The target was an ester cyclase from Haloprofundus.

Target sequence: MTEMERQFRRIADDAWSKGDYSVLDETLADEYVSTHYQLEQSFRGIDEYRALIESYREAMPDLTVHIDELVVAGDCVTCRYRVTGTHEGTLRVRGMEIPPTGKSVETPGISIVRFDGDRCTEEYNSPHALGMMEQLGVIPGRADEMGEASA

The binding site combined hydrophobic side chains from the target's helices and strands with a loop near its C-terminus, and had charged residues along its edges. The binder was a helical minibinder of 89 residues.

Starting binder sequence: PSVAEQLEAVKELLKAARAYQAAKTDPSKLPAAKKAYKKAVKKYAKLPDNVSIAFAKQALKKLDEEDDPFVYILLMYSLRGLVRRLEEQ

Structure prediction before any mutation:
């Protein structure tokens, strides 16, 4: 396991899946930028990135990132992942709020992360956000069939 | 409202929202498209809420405040999904 792979897994496992944000000071560069294409948003610096994680963990306290594939090439790590969680708090999307639905989600995504030494400097992230909204029943589709039956 | 009435309201809004978006580059069509859109929005606003209906109402409010292409895409996806759901019933 390369040092870059180890650092990437600490972000996913400790920060996202456990809410241990102290790892971000050890894994991210000060000028770190994470770009989320489907949300058309960028999160600049460690504090904004922590706030993003906190927002998702508020909506889904059991949020867990599962790394399905990971490829290291040069100074980049690419990852195919799944995010699972149960929607038990308010979820915020583009200033719109989705009250708790109680539904569980499994959302795949792809991320490309660039390193400078052992610190991440950039992330380009493409989560399947519309699929998550379908699973929550916010956007009608097959979400009810993929999630648990709702009360 | 009946399923048929809800479906008609959603289809009308979907059609009017697409026409309004397309008319933004055609000044001769914009006034009529905007009028039809506003009428369709008022009709949609009277539907009883569920999670998806309420979400689209928030999207319409956001679009009334500012032109946000991402919110427009979410609205279109939501309305298409509602049409499918209602047609199956």
């Amino acid at each position: 396991m390369t040092e870059m792979e180890r650092q990437f897994r600490r972000i996913a496992d400790d920060a996202w899946s456990k809410g241990d944000y102290s790892v971000l000071d050890e894994t991210l560069a000060d000028e770190y930028v994470s770009t989320h294409y489907q949300l058309e948003q960028s999160f600049r610096g460690i504090d904004e990135y922590r706030a993003l994680i906190e927002s998702y963990r508020e909506a889904m306290p059991d949020l867990t990132v599962h790394i399905d594939e990971l490829v290291v090439a040069g100074d980049c790590v690419t990852c195919r992942y799944r995010v699972t969680g149960t929607h038990e708090g308010t979820l915020r999307v583009r200033g719109m709020e989705i009250p708790p639905t109680g539904k569980s989600v499994e959302t795949p995504g792809i991320s490309i992360v660039r390193f400078d030494g052992d610190r991440c400097t950039e992330e380009y992230n493409s989560p399947h956000a519309l699929g998550m909204m379908e699973q929550l029943g916010v956007i009608p589709g097959r979400a009810d069939e993929m999630g648990e039956a709702s009360a | 409202p009946s399923v048929a009435e809800q479906l008609e309201a959603v289809k009308e809004l979907l059609k009017a929202a697409r026409a309004y978006q397309a008319a933004k580059t055609d000044p001769s069509k914009l006034p009529a498209a905007k009028k039809a859109y506003k009428k369709a929005v008022k009709k949609y606003a009277k539907l009883p809420d569920n999670v998806s209906i309420a979400f689209a109402k928030q999207a319409l409010k956001k679009l009334d405040e500012e032109d946000d292409p991402f919110v427009y895409i979410l609205l279109m996806y939501s309305l298409r999904g509602l049409v499918r759901r209602l047609e199956e019933q």

Helices 3 and 4 of the binder faced this site. On helix 3, Phe55 lay against target Met96, Ile98, Met133 and Val138, while Val51 and Ser52 met the target loop at Val138 and Pro140. On helix 4, Phe70 rested on target Gln38, Leu39 and Arg94, and Tyr77 on target Leu130 and Ile139. Between the helices, binder Asp68 formed a salt bridge with target Arg94.

All structures and binding effects were computed rather than measured, with a model's score of the interface deciding each comparison. Every step made replacements in the best binder so far, called the reference.

## Step 1: Gln58Tyr + Gly81Tyr

With Gln58Tyr + Gly81Tyr, predicted binding was far weaker than for the starting design, which remained the reference. Gln58, on binder helix 3, had lain against target Met96 and hydrogen-bonded to the backbone of Glu97. Gly81, on helix 4, had only grazed target Pro140. The variant could not be placed reliably on the target. Losing the hydrogen bond or crowding the interface with large rings may have been responsible, but the two replacements could not be judged separately.

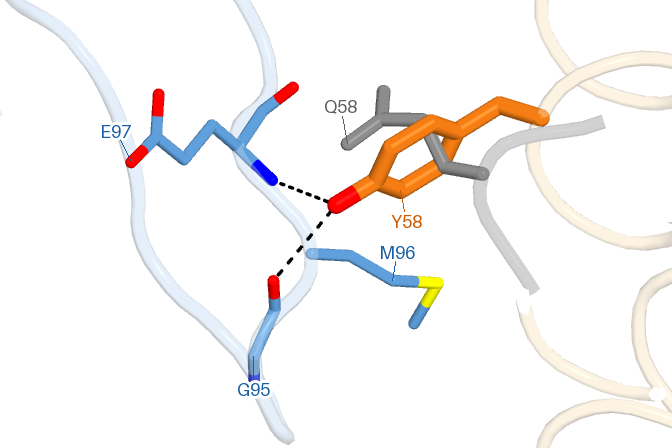
Gln58Tyr beside target Gly95, Met96 and Glu97, with the old side chain in gray, the new one in orange and target residues in blue. These views use one predicted model apiece and draw its polar contacts as dashes; the discussion ignores those that don't recur across predictions.

## Step 2: Ser52Tyr

Ser52Tyr came out behind in the prediction and was dropped. The small serine on binder helix 3 had sat against target Pro140, and with tyrosine there the model found no dependable arrangement of the complex. A plausible inference was that this position lay too near the target loop to hold an aromatic ring.

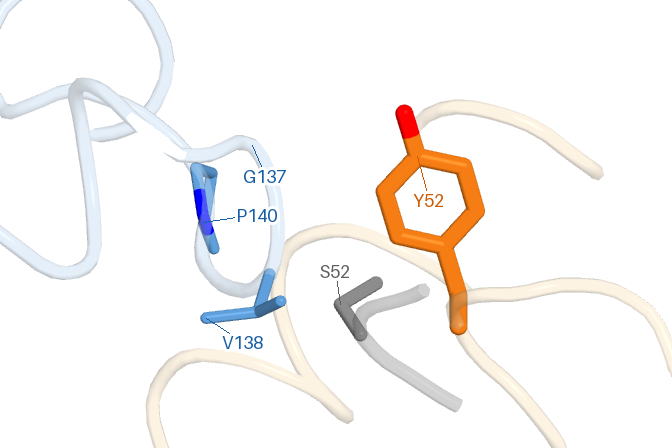
Ser52Tyr with target Gly137, Val138 and Pro140.

## Step 3: Leu74Val + Arg85Lys

Leu74Val + Arg85Lys was superior by the score and became the reference. On binder helix 4, Leu74 had made only marginal contact with target Met96, Leu130 and Ile139, whereas valine settled against Met133 and Ile139. Binder Lys85 touched target Pro140 more lightly than arginine had.

Contacts on helix 3 changed too: Val51 reached target Thr101 and Gly137, and Ser52 hydrogen-bonded to the backbone of target Val138, although Phe55 lost target Met133. The shorter valine may have let the helices seat differently, but neither replacement was tested alone.

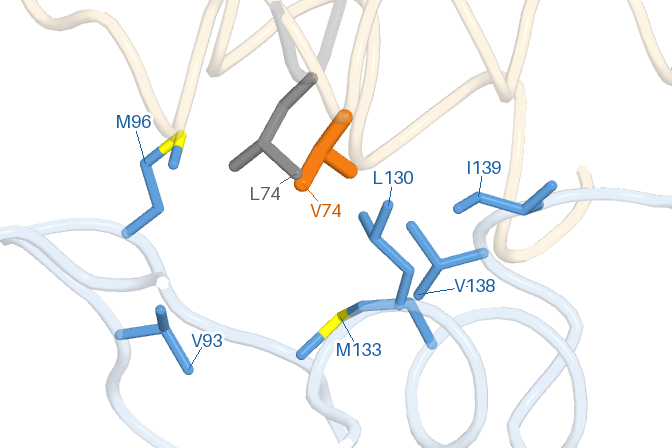
Leu74Val among target residues including Met96, Leu130, Met133 and Ile139.

## Step 4: Phe70Trp + Ile73Arg

Predicted binding was stronger with Phe70Trp + Ile73Arg, and both helix 4 replacements were carried forward. In the reference, Phe70 had contacted target Gln38, Leu39, Arg94 and Ala129. Tryptophan, with a larger ring system and an NH donor, spread over target Leu39, Glu40, Val93, Arg94 and Met96 and hydrogen-bonded to the backbone of Gln38. Binder position 73 exchanged hydrophobic contact with target Leu130 for a salt bridge with Glu40.

Elsewhere, binder Phe55 regained target Met133 and binder Leu82 met target Pro140. Binder Ser52 and Lys62 lost hydrogen bonds to the target backbone, and Val51 left target Thr101. The new packing and polar pairing presumably outweighed these losses, though the credit belonged to the pair.

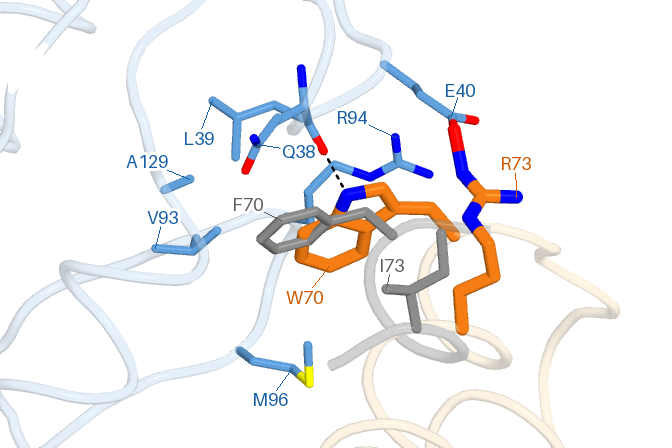
Phe70Trp + Ile73Arg with target residues including Gln38, Leu39, Glu40 and Arg94.

## Step 5: Lys62Ser + Trp70His

Lys62Ser + Trp70His fell far behind in the prediction, so the reference stood. Lys62, on binder helix 3, had stretched along target Gly95 and Met96, while serine made no lasting contact. Histidine at binder position 70 kept only target Arg94, giving up the backbone hydrogen bond and the rest of tryptophan's footprint. Shrinking both side chains probably left too much of this surface uncovered.

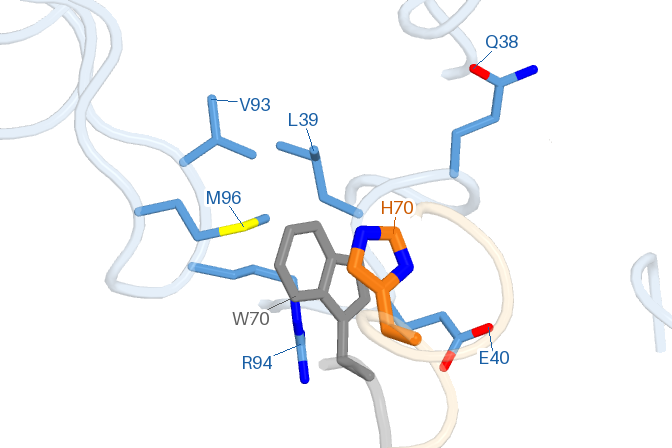
Trp70His with target Gln38, Leu39, Glu40, Val93, Arg94 and Met96.

## Step 6: Ser78Tyr

Ser78Tyr was inferior by the score and was not kept. Serine on binder helix 4 had skimmed target Val138, Ile139 and Pro140. Tyrosine pressed more fully on Ile139 and Pro140, but binder Ser52 and Leu82 both lost their contact with that proline. The ring seemed to gain its own packing at its neighbours' expense, perhaps by wedging the target loop away.

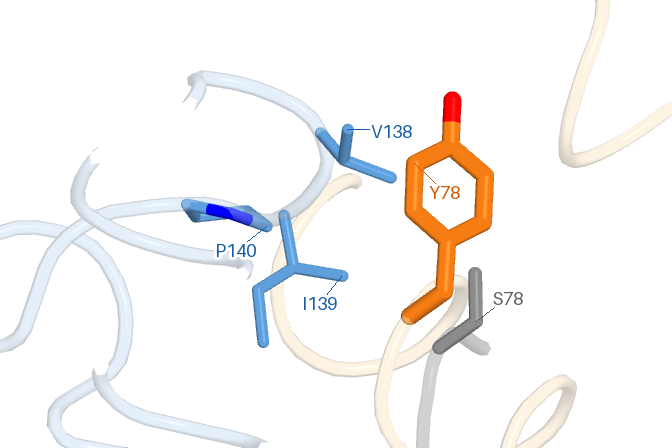
Ser78Tyr beside target Val138, Ile139 and Pro140.

## Step 7: Trp70Glu

Trp70Glu left predicted binding about unchanged, and the reference kept tryptophan. Glutamate lay against target Leu39, Glu40 and Arg94 and hydrogen-bonded to the backbone of Glu40 instead of Gln38. It also brought a negative charge near target Glu40, and binder Arg73 lost its salt bridge to that residue, while binder Val74 gained target Leu39.

The new hydrogen bond and packing may have offset the unfavourable charge. Whatever the cause, this single replacement showed that the prediction did not require an aromatic ring at position 70.

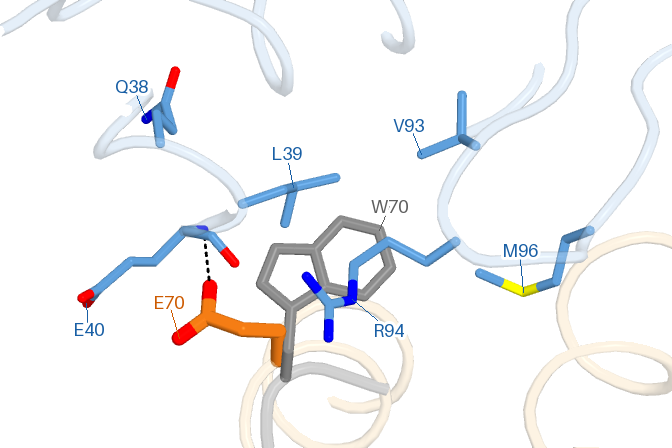
Trp70Glu with target residues including Gln38, Leu39, Glu40 and Arg94.

## Step 8: Lys62Asn + Glu88Lys

Lys62Asn + Glu88Lys gave weaker predicted binding and was set aside. Like serine before it, asparagine failed to maintain binder Lys62's contacts with target Gly95 and Met96. At the end of helix 4, Glu88 had scarcely reached target Arg142, and lysine formed a salt bridge with target Asp144.

Binder Val51, Val71 and Val74 gained contacts with target Thr101, Met96 and Ile139, respectively, but binder Phe55 lost target Ile98. Those gains and a peripheral charge pair apparently did not repay the packing lost along the target strand.

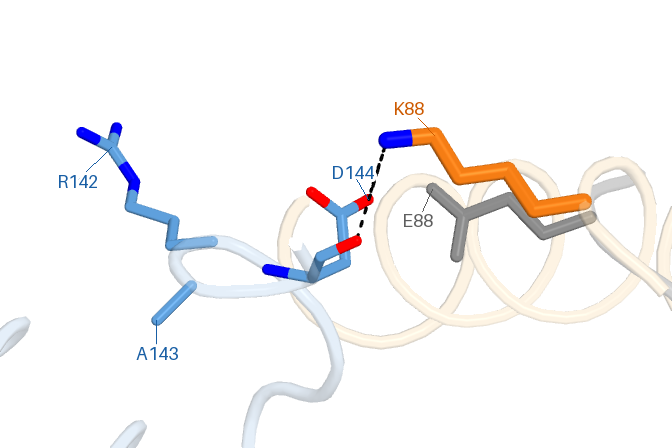
Glu88Lys near target Arg142, Ala143 and Asp144.

## Step 9: Trp70Met + Arg73Asn

By the score, Trp70Met + Arg73Asn was inferior, and neither replacement was retained. Methionine held on to target Leu39 and Arg94 but covered less than tryptophan and made no backbone hydrogen bond. Asparagine, short and neutral, lost the salt bridge to target Glu40 and found no other stable partner. Binder Asp68 now lay near that like-charged glutamate, although binder Phe55 gained target Ile139. Poorer charge matching and reduced coverage could both have contributed.

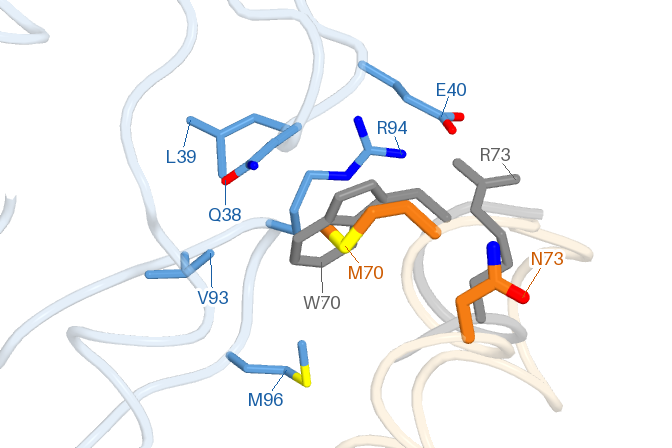
Trp70Met + Arg73Asn with target residues including Leu39, Glu40 and Arg94.

## Step 10: Trp70Tyr + Leu82Phe

The prediction put Trp70Tyr + Leu82Phe behind the reference, which stayed in place. Tyrosine contacted target Leu39, Glu40 and Arg94 but lacked tryptophan's hydrogen bond to Gln38 and its reach to Val93 and Met96. Further along binder helix 4, Phe82 only brushed target Pro140, where leucine had fitted closely. Binder Lys62 also lost target Met96, while Val51 gained target Thr101. Since both replaced positions lost contact, either might have caused the decline.

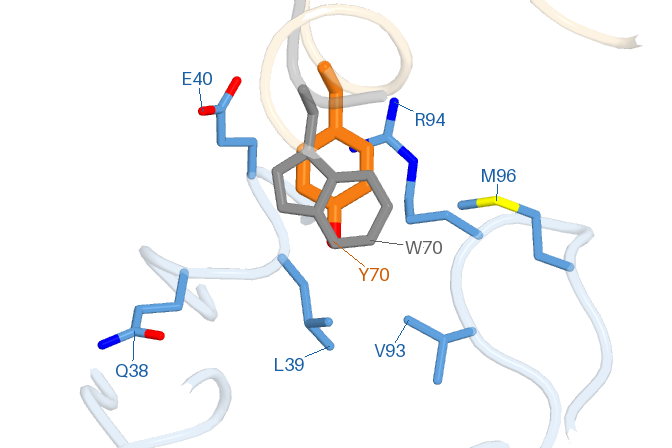
Trp70Tyr with target Gln38, Leu39, Glu40, Val93, Arg94 and Met96.

## Step 11: Ser52Ala

Ser52Ala came out ahead in the prediction and entered the reference. Serine had contacted target Val138 and Pro140, and alanine rested on Pro140. On binder helix 4, Val74 gained target Met133 and Ser78 hydrogen-bonded to the backbone of target Val138. Together with the tyrosine of step 2, this suggested that position 52 suited a small nonpolar side chain, which could approach the proline without burying a hydroxyl group.

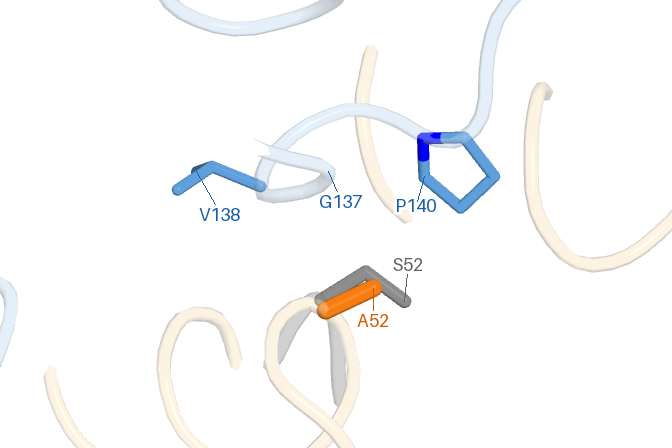
Ser52Ala beside target Gly137, Val138 and Pro140.

## Step 12: Arg84Tyr

Arg84Tyr was about level by the score and was not adopted. Arginine on binder helix 4 had been close to the likewise positive target Arg142. Tyrosine removed that pairing and both touched and hydrogen-bonded to target Glu145. These seemingly favourable changes did not explain the lack of a gain.

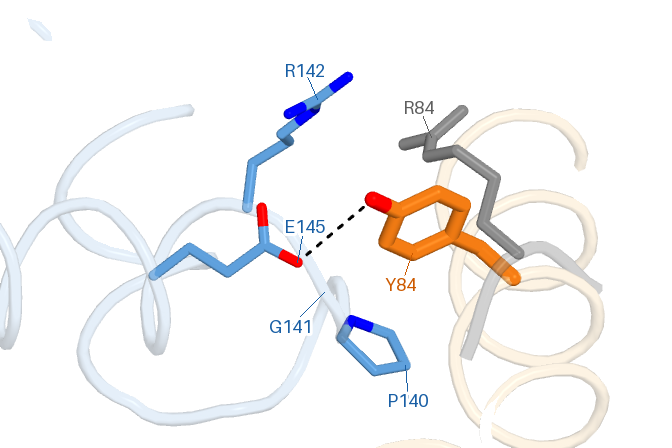
Arg84Tyr with target Pro140, Gly141, Arg142 and Glu145.

## Step 13: Ala59Ile + Trp70Asp

Predicted binding was much weaker for Ala59Ile + Trp70Asp, and the pair was discarded. Ala59, on binder helix 3, had been just within reach of target Met96, while Trp70 had spanned the target surface around Leu39 and Arg94. No trustworthy complex emerged for the variant. Isoleucine may have crowded the target methionine, or aspartate may have been too short to do what glutamate did in step 7.

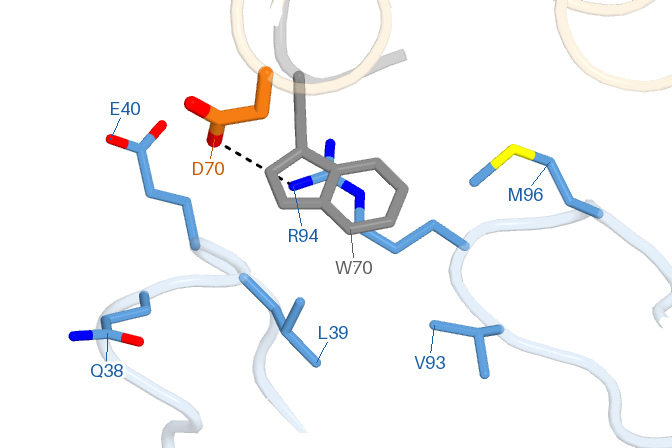
Trp70Asp with target residues including Gln38, Leu39, Glu40 and Arg94.

## Step 14: Gln58His

Gln58His proved inferior by the score, so glutamine stayed. It had lain along target Met96 and Glu97 and hydrogen-bonded to the Glu97 backbone, whereas histidine hardly met Glu97. Binder Phe55 and Tyr77 lost target Met133 and Leu130, respectively, although binder Trp70 picked up Met133. A flexible amide probably reached the strand's backbone more readily than a ring could, a reading also consistent with step 1.

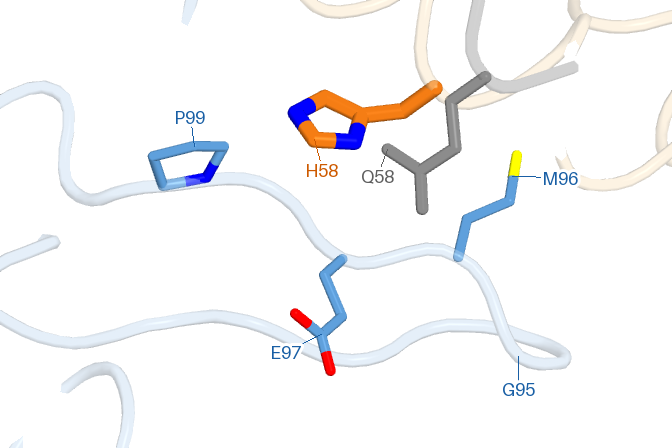
Gln58His beside target Gly95, Met96, Glu97 and Pro99.

## Step 15: Ser78Val

Ser78Val gave stronger predicted binding and became part of the reference. Valine gave up serine's hydrogen bond to the backbone of target Val138 and made only light contact with Val138, Ile139 and Pro140. Binder Val74 also lost target Met133, so the contacts did not account for the improvement. A compact hydrophobic group may simply have suited this nonpolar loop without the bulk that tyrosine brought in step 6.

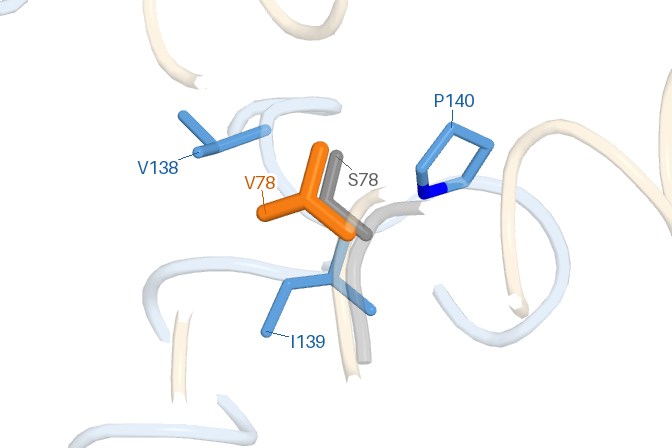
Ser78Val with target Val138, Ile139 and Pro140.

## Step 16: Lys85Glu

Lys85Glu came out roughly even in the prediction, and lysine was retained. On binder helix 4, both side chains leaned on target Pro140. The indifference to charge reversal suggested that this contact relied on the hydrocarbon stem the two residues share.

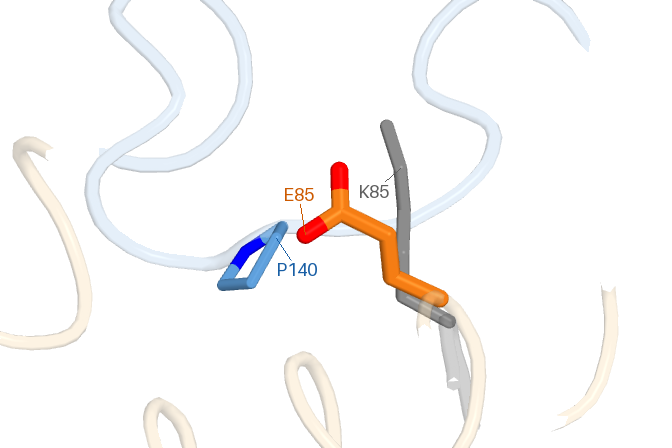
Lys85Glu beside target Pro140.

## The resulting design

The best design overall was the reference from step 15, far superior to the start by the score and with a confidently modelled interface. It carried Ser52Ala + Phe70Trp + Ile73Arg + Leu74Val + Ser78Val + Arg85Lys.

Final binder sequence: PSVAEQLEAVKELLKAARAYQAAKTDPSKLPAAKKAYKKAVKKYAKLPDNVAIAFAKQALKKLDEEDDPWVYRVLMYVLRGLVRKLEEQ

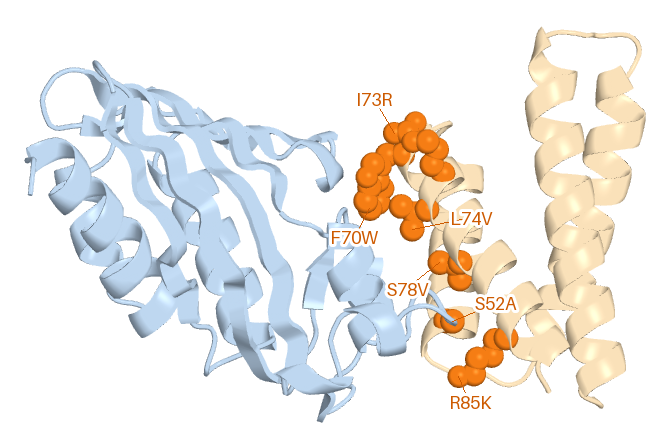
The whole final complex, with the target in pale blue, the binder in pale orange and side chains that differ from the start as orange spheres.

## What the predictions favored

The favored binder kept a hydrophobic centre, with Phe55 on target Met96, Ile98, Met133 and Val138, and Tyr77 on target Leu130 and Ile139. Binder Val51 met the target loop, and Asp68 paired with target Arg94. These four binder positions were never varied, so their roles rested on modelled contacts alone.

Along target Met96 and Glu97, the predictions favored glutamine at binder position 58 and, on the evidence of paired replacements, a long lysine at 62. Near target Glu40 they favored Trp70 together with Arg73. Glutamate did about as well at 70, hinting that a hydrogen bond to the target backbone mattered more than aromatic character. Against the target loop from Val138 to Pro140, they preferred compact nonpolar side chains, alanine at 52 and valine at 78. Binder Val74 was favored jointly with Lys85, while positions 84 and 85 tolerated changes of charge.

The predictions argued against bulky rings at binder positions 52 and 78, and against a ring at 58. Less certainly, because the changes came in pairs, they disfavored shortening 62 or 73, enlarging 59, 81 or 82, and placing histidine, methionine, tyrosine or aspartate at 70.